# Nanobody substitutions against a bulb-type lectin domain

The site on this bulb-type lectin domain-containing protein from Percomorphaceae posed a problem of mixed chemistry. Exposed methionine, isoleucine, valine and proline side chains lay beside acidic loops, so a binder had to cover a greasy surface while accommodating nearby charges and backbone polar groups. All structures here were computed, and each binding change reflects a model's assessment of the interface rather than a measurement.

Target sequence: MSKSFISTNQELRRGDSLVSNNGDCKAVFQDDGNFVLYMLIPVSKWIPVWASNTVGPNPYRLILQADTNLVIYDKTYNPVWASGNYDPKGGHQRMRLTLTDDAKLQVEDDAKPIWCNGCRL

Starting nanobody (VHH): QVQLQESGGGLVQAGGSLRLSCAASGYLFGALAEGWYRQAPGKEREFVAAILNTGGTHYADSVKGRFTISRDNAKNTVYLQMNSLKPEDTAVYYCAAPDFGDGRKDYWGQGTQVTVSS

Residues are numbered sequentially along each chain, without an antibody numbering scheme. Each mutant was made from, and compared with, the best design so far, called the incumbent.

In the starting model, the binder's Leu32 and Phe100 lay against target Met39, while its Tyr37, Pro98, Asp106 and Trp108 gathered around target Pro42. Binder Phe47, Leu52 and His58 covered target Ile41, Lys45 and the stretch from Ile47 to Val49. Binder Arg104 formed a salt bridge with target Asp24.

## p.Pro98Phe

The p.Pro98Phe mutant, altered in CDR3, was predicted to bind more strongly than the starting design. Proline had touched only target Pro42, whereas phenylalanine reached Ile41 as well, plausibly burying more nonpolar surface. Binder Tyr37 gained a hydrogen bond to the Pro42 backbone but left target Val43. The binder's Arg104 and Asp106 also lost their packing against Asp24 and Pro42, respectively. This mutant became the incumbent.

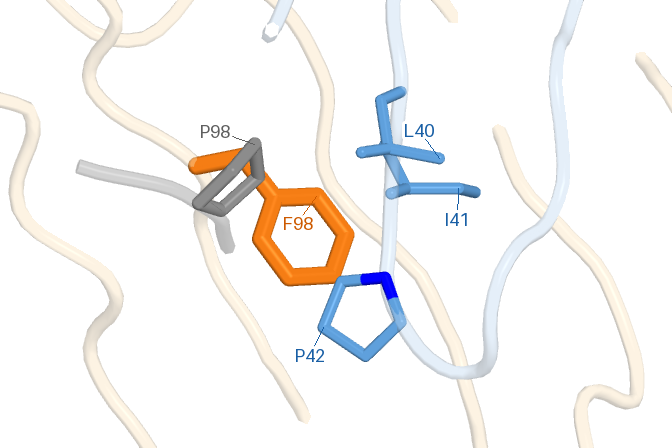
The p.Pro98Phe site, with the old side chain in gray, the new one in orange and target Leu40, Ile41 and Pro42 in blue. Only one of the repeated predictions is pictured each time, with dashes for its possible hydrogen bonds; the discussion ignores those that don't recur across predictions.

## p.Phe100Asn

In the model, p.Phe100Asn rendered the binder far less potent at binding the target. The CDR3 phenylalanine had rested against target Cys25, Met39 and Asp102. Asparagine instead hydrogen-bonded to the backbone of target Ala103, and the binder shifted its pose. A small amide apparently could not replace the ring's broad nonpolar face.

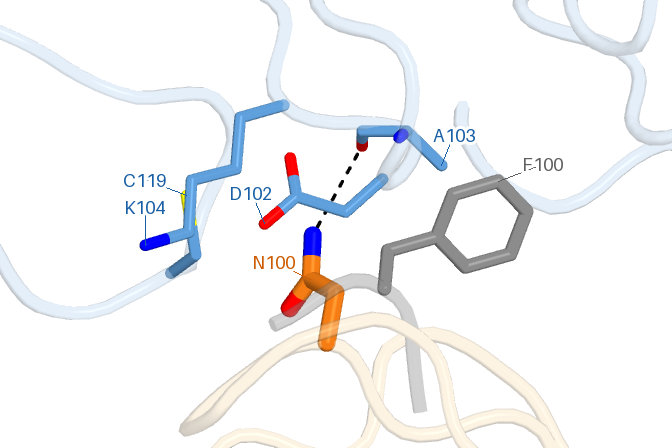
The p.Phe100Asn site near target Asp102, Ala103, Lys104 and Cys119, with the old binder laid onto the new pose.

## p.Phe100Tyr

The computed call on p.Phe100Tyr was unfavorable. Tyrosine kept the contacts with target Met39 and Asp102 and added a hydrogen bond to the Leu40 backbone, but lost Cys25. Accommodating the hydroxyl may have moved the ring from its preferred seat, and Phe100 was retained.

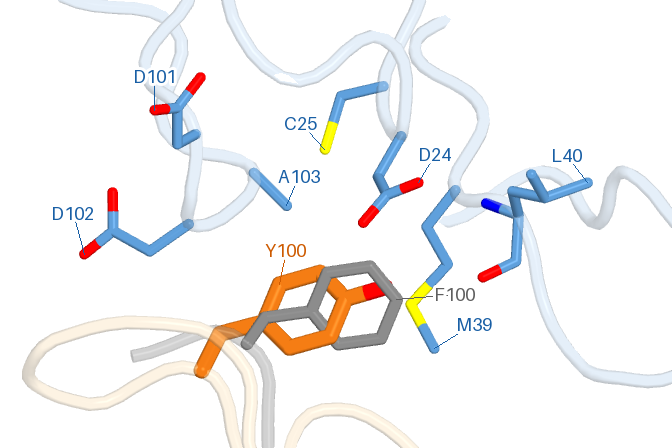
The p.Phe100Tyr site with target Asp24, Cys25, Met39, Leu40 and Asp101 to Ala103.

## p.Asp106Glu

The p.Asp106Glu mutant was expected to bind much more weakly than the incumbent. This CDR3 aspartate only grazed target Pro42, yet lengthening it by a methylene left the model unable to place the binder with confidence. So marginal a contact did not explain the loss.

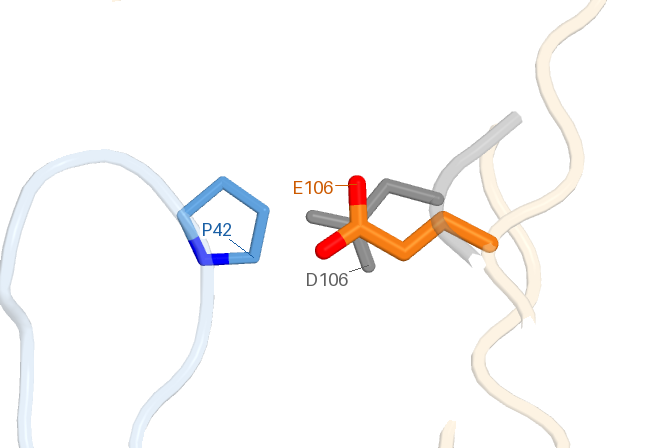
The p.Asp106Glu site beside target Pro42.

## p.Leu52Met

Modelling suggested that p.Leu52Met, in CDR2, would make binding far weaker. Leucine had sat against target Val49, and methionine touched both Val49 and Ile47. The wider reach brought no benefit, perhaps because a flexible, unbranched chain fitted this strand less snugly than leucine did.

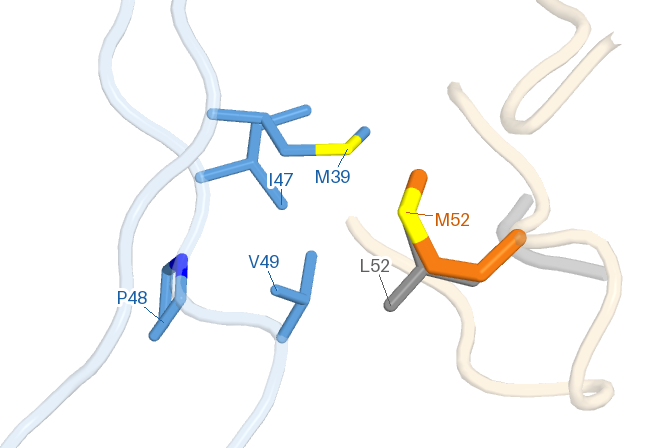
The p.Leu52Met site with target Met39, Ile47, Pro48 and Val49.

## p.Ala50Met

For p.Ala50Met, also in CDR2, the prediction was unfavorable. Alanine had made no consistent contact with the target, while methionine extended to target Ile47. The pairing was chemically reasonable, but the longer chain may have crowded a residue already covered by binder His58. Ala50 stayed.

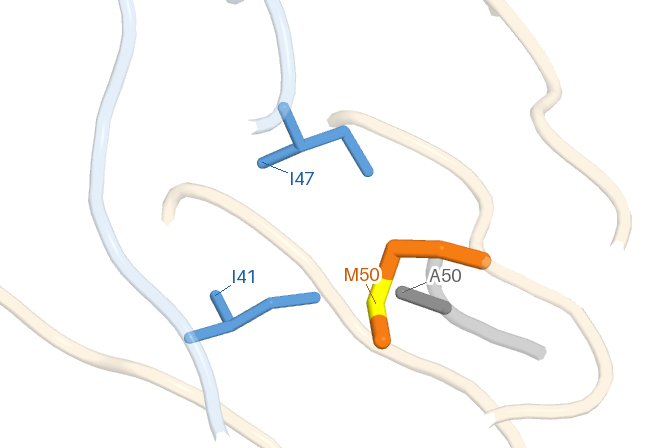
The p.Ala50Met site with target Ile41 and Ile47.

## p.Asp106Leu

Much weaker binding was predicted for the p.Asp106Leu mutant. A nonpolar side chain could in principle have improved on aspartate's glancing contact with target Pro42, but no reliable pose emerged. Leucine branches at the same carbon as aspartate, so a similar shape without the charge seemed insufficient.

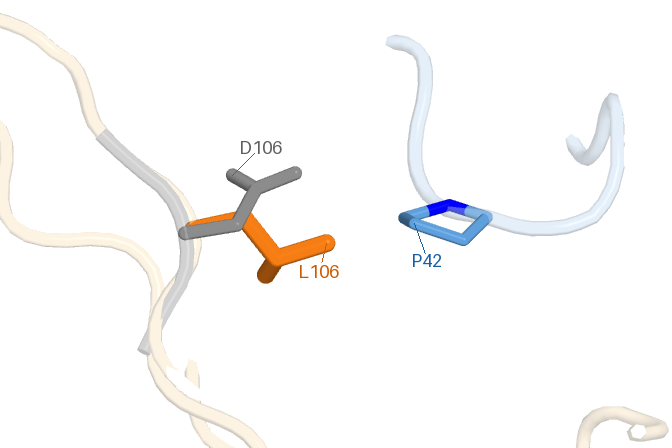
The p.Asp106Leu mutant laid onto the earlier design's pose, beside target Pro42.

## p.Phe29Gly

By the model's estimate, p.Phe29Gly made the binder more potent at binding the target. Neither residue at this CDR1 position held a steady target contact, so the contacts offered no explanation. Removing the ring and freeing the backbone may have let the loop settle differently. Gly29 joined Phe98 in the incumbent.

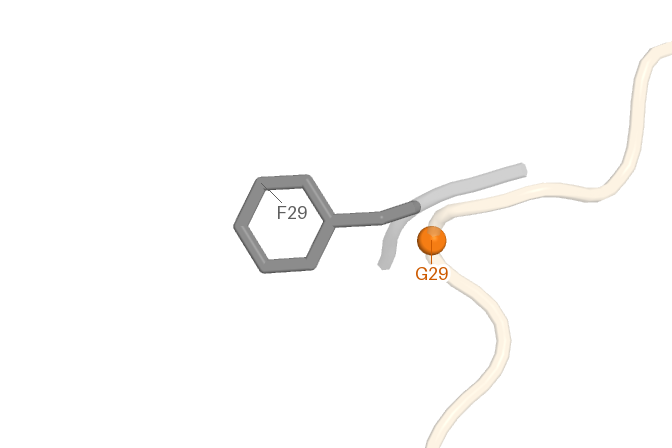
The p.Phe29Gly site, with no target residue close enough to be drawn.

## p.Leu52Phe

The computed verdict on p.Leu52Phe was strongly unfavorable. Like methionine before it, phenylalanine added target Ile47 to the Val49 contact that leucine had made. A rigid ring fared poorly just as a flexible chain had, suggesting that fit mattered more here than the amount of hydrophobic surface.

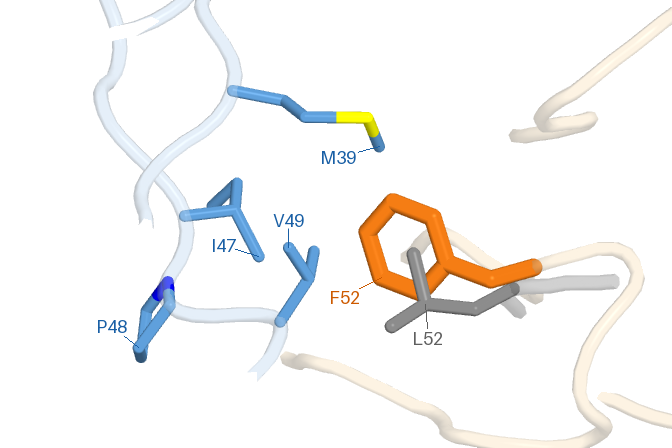
The p.Leu52Phe site with target Met39, Ile47, Pro48 and Val49.

## p.Leu32Val

The p.Leu32Val mutant was predicted to bind more weakly than the incumbent. Leucine at this CDR1 position now spanned target Met39 and Asp102, whereas valine kept only Met39. The shorter side chain probably could not bridge from the strand to the neighboring loop.

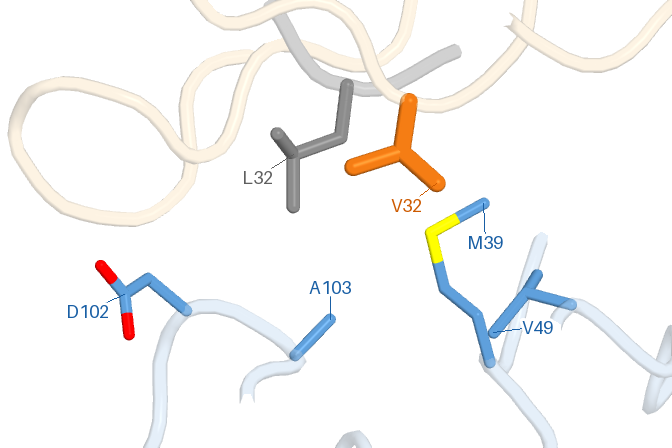
The p.Leu32Val site with target Met39, Val49, Asp102 and Ala103.

## p.Asp106Gly

According to the model, p.Asp106Gly left the binder far less able to bind. Removing the side chain that brushed target Pro42 again produced an uncertain pose. Bulk alone therefore seemed unlikely to explain the glutamate and leucine results. Aspartate may have supported the conformation of CDR3, although the target contacts could not establish this.

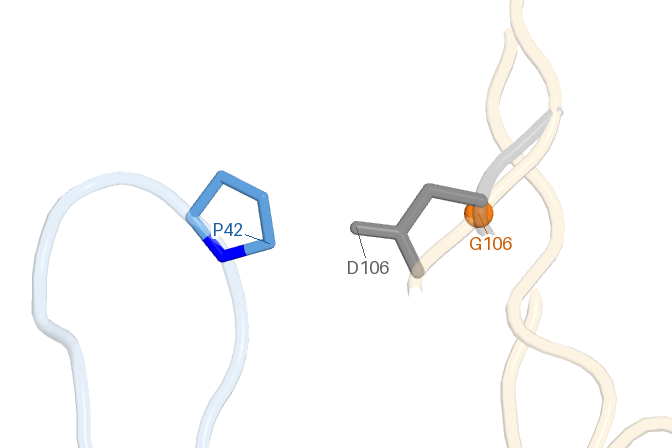
The p.Asp106Gly mutant laid onto the earlier design's pose, beside target Pro42.

## p.Asp106Glu

Evaluated with Gly29 present, p.Asp106Glu received a strongly unfavorable prediction. This time glutamate was modelled lying against target Pro42, which aspartate only skimmed. Closer contact did not help, consistent with a role for position 106 that depended on the exact placement of its carboxylate.

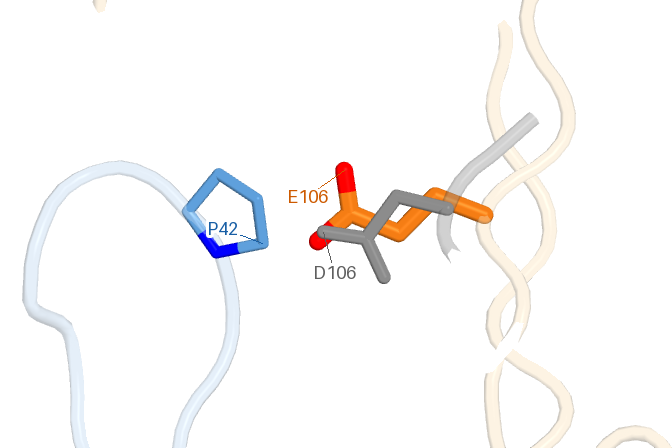
The p.Asp106Glu site in the Gly29 design, beside target Pro42.

## p.Phe100Tyr

On the same background, the p.Phe100Tyr mutant was expected to show much weaker binding. In this incumbent, phenylalanine nestled among target Asp24, Cys25, Met39, Leu40 and Ile41. Tyrosine kept Met39 and hydrogen-bonded to the Leu40 backbone, but otherwise lay against Asp102 and Ala103. Again the added hydrogen bond appeared not to repay the change in packing.

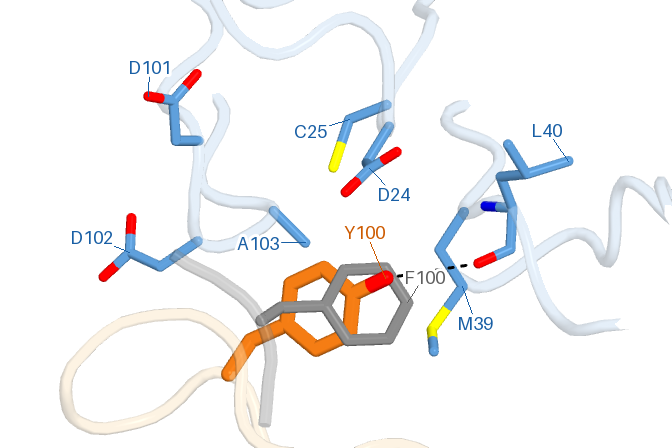
The p.Phe100Tyr site in the Gly29 design, with target Asp24, Cys25, Met39, Leu40 and Asp101 to Ala103.

## p.Leu52Gly

The model indicated that p.Leu52Gly would greatly reduce binding. Glycine gave up leucine's contact with target Val49 and only came near Ile47 and Pro48. Binder Thr54 took over at Val49 and Phe100 reached Ala103, while framework residues Phe47 and Trp108 lost target Ile41 and Pro42, respectively. Leucine thus seemed to help seat the wider interface.

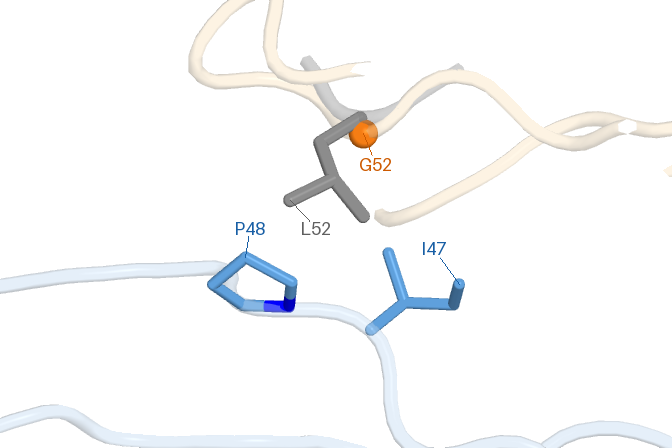
The p.Leu52Gly site near target Ile47 and Pro48, with the old binder laid onto the new pose.

## p.Ala31Val

The predicted effect of p.Ala31Val was favorable. Neither alanine nor valine at this CDR1 position touched the target consistently, leaving the gain unexplained by contacts. A β-branched residue might have steadied the loop next to binder Leu32. Val31 was carried forward with Gly29 and Phe98.

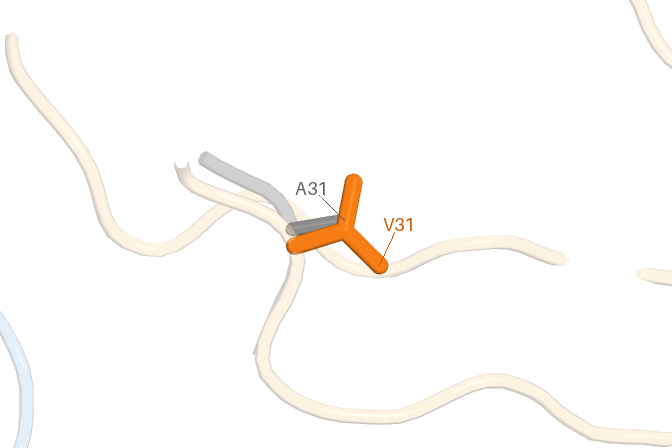
The p.Ala31Val site, with no target residue close enough to be drawn.

## p.Leu32Thr

Weaker binding than the incumbent's was expected of the p.Leu32Thr mutant. Threonine stayed against target Met39 but lost leucine's contact with Asp102. Its hydroxyl could in principle have paired with that carboxylate, yet it behaved like the similarly shaped valine, which pointed to geometry more than polarity.

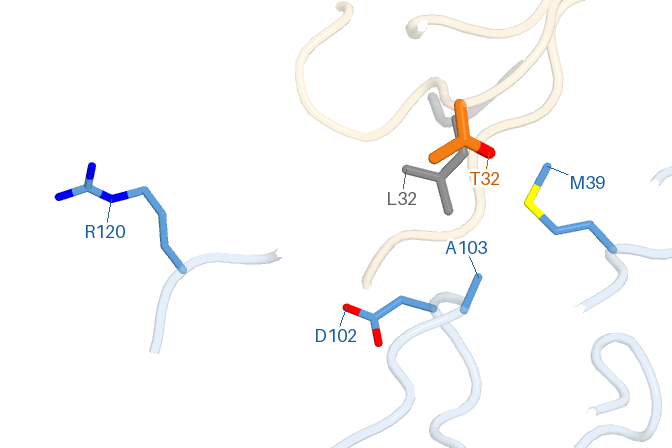
The p.Leu32Thr site with target Met39, Asp102, Ala103 and Arg120.

## p.Asp106Glu

With Val31 also present, p.Asp106Glu was computed to make the binder less potent at binding the target. Glutamate again pressed against target Pro42 where aspartate had made little contact, and binder Arg104 regained its packing on target Asp24. The penalty was milder than on earlier backgrounds, but the added contacts did not explain it. Asp106 was kept.

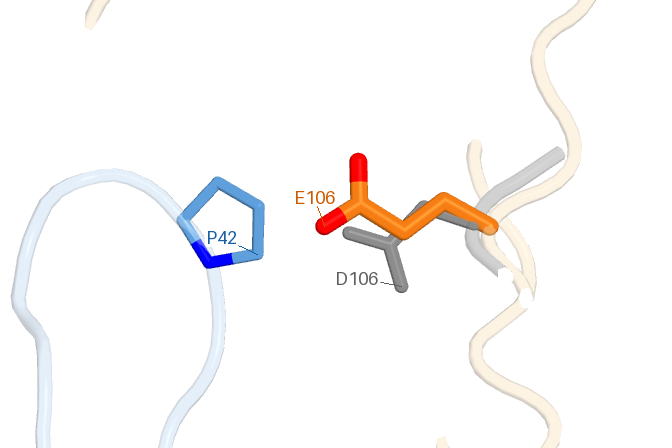
The p.Asp106Glu site in the Val31 design, beside target Pro42.

## p.Leu32Ile

The model's call on p.Leu32Ile was unfavorable. Isoleucine matched leucine in volume and nonpolar character, yet it too held target Met39 and lost Asp102. Valine, threonine and isoleucine all branch at the β-carbon, so leucine's more distant branch probably supplied the reach to cover both residues.

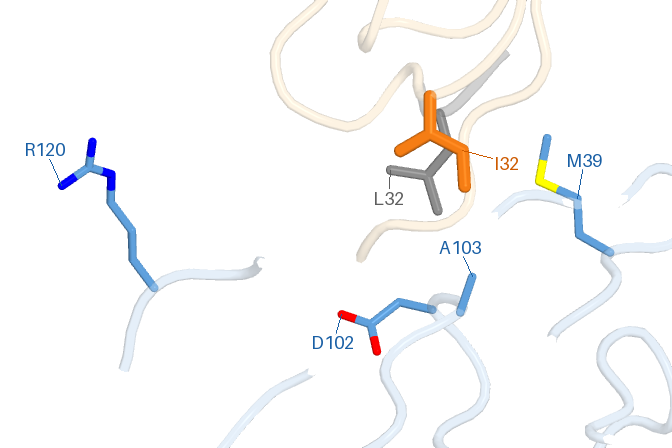
The p.Leu32Ile site with target Met39, Asp102, Ala103 and Arg120.

## p.Ala33Tyr

The p.Ala33Tyr mutant was predicted to bind far more weakly than the incumbent. The CDR1 alanine had only just reached target Met39, while tyrosine lay against Met39, Ile41, Ile47 and Val49. These were chemically suitable partners for a ring, but other binder residues already covered them. Tyrosine may have overfilled the space or buried its hydroxyl without a partner.

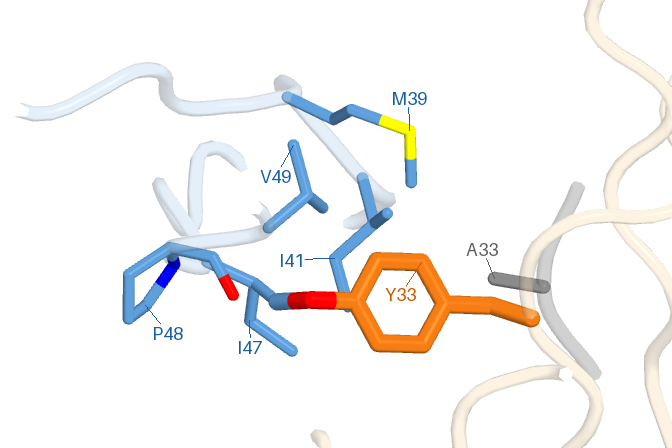
The p.Ala33Tyr site with target Met39, Ile41, Ile47, Pro48 and Val49.

## The resulting design

The best design overall was p.Phe29Gly/p.Ala31Val/p.Pro98Phe. It was predicted to bind far better than the starting nanobody, and its interface was modelled with confidence.

Final sequence: QVQLQESGGGLVQAGGSLRLSCAASGYLGGVLAEGWYRQAPGKEREFVAAILNTGGTHYADSVKGRFTISRDNAKNTVYLQMNSLKPEDTAVYYCAAFDFGDGRKDYWGQGTQVTVSS

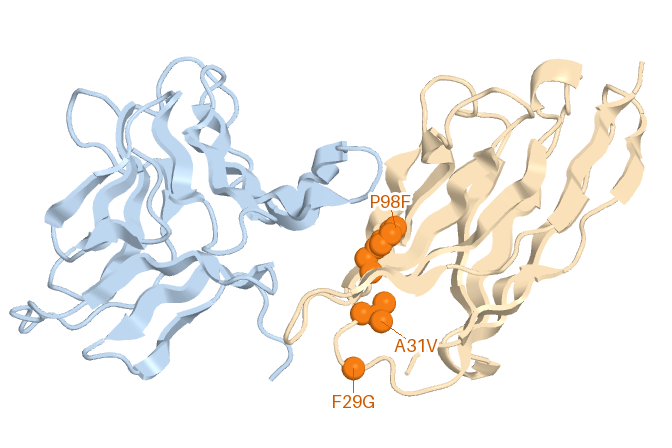
The whole final complex, with the target in pale blue, the binder in pale orange and the side chains that differ from the start as orange spheres.

## What this target wants from a binder

The predictions favored closely fitted nonpolar side chains along the target segment from Met39 to Val49. In the binder's CDR3, phenylalanine at 98 covered target Ile41 and Pro42, and phenylalanine at 100 covered Cys25, Met39 and Asp102. Leucine was preferred at binder position 32, spanning Met39 and Asp102, and at 52, against Val49.

Other binder residues contributed in the final model but were never varied. Tyr37 and Trp108 flanked target Pro42, Phe47 lay against Ile41 and Lys45, and His58 covered Ile47 and Pro48. Polar anchors came from the Arg104 salt bridge to target Asp24 and from hydrogen bonds of Tyr37, His58 and Arg104 to the backbone of Pro42, Pro48 and Leu40, respectively.

The predictions also favored Gly29, Val31 and Asp106 in the binder, which made little or no target contact and may have acted through loop shape. They disfavored polar groups at 100, β-branching at 32, bulky replacements for the alanines at 33 and 50, and every alternative tried at 52 and 106. At this site, touching more of the target was a poor guide to predicted binding, and the fit of each side chain appeared to matter more.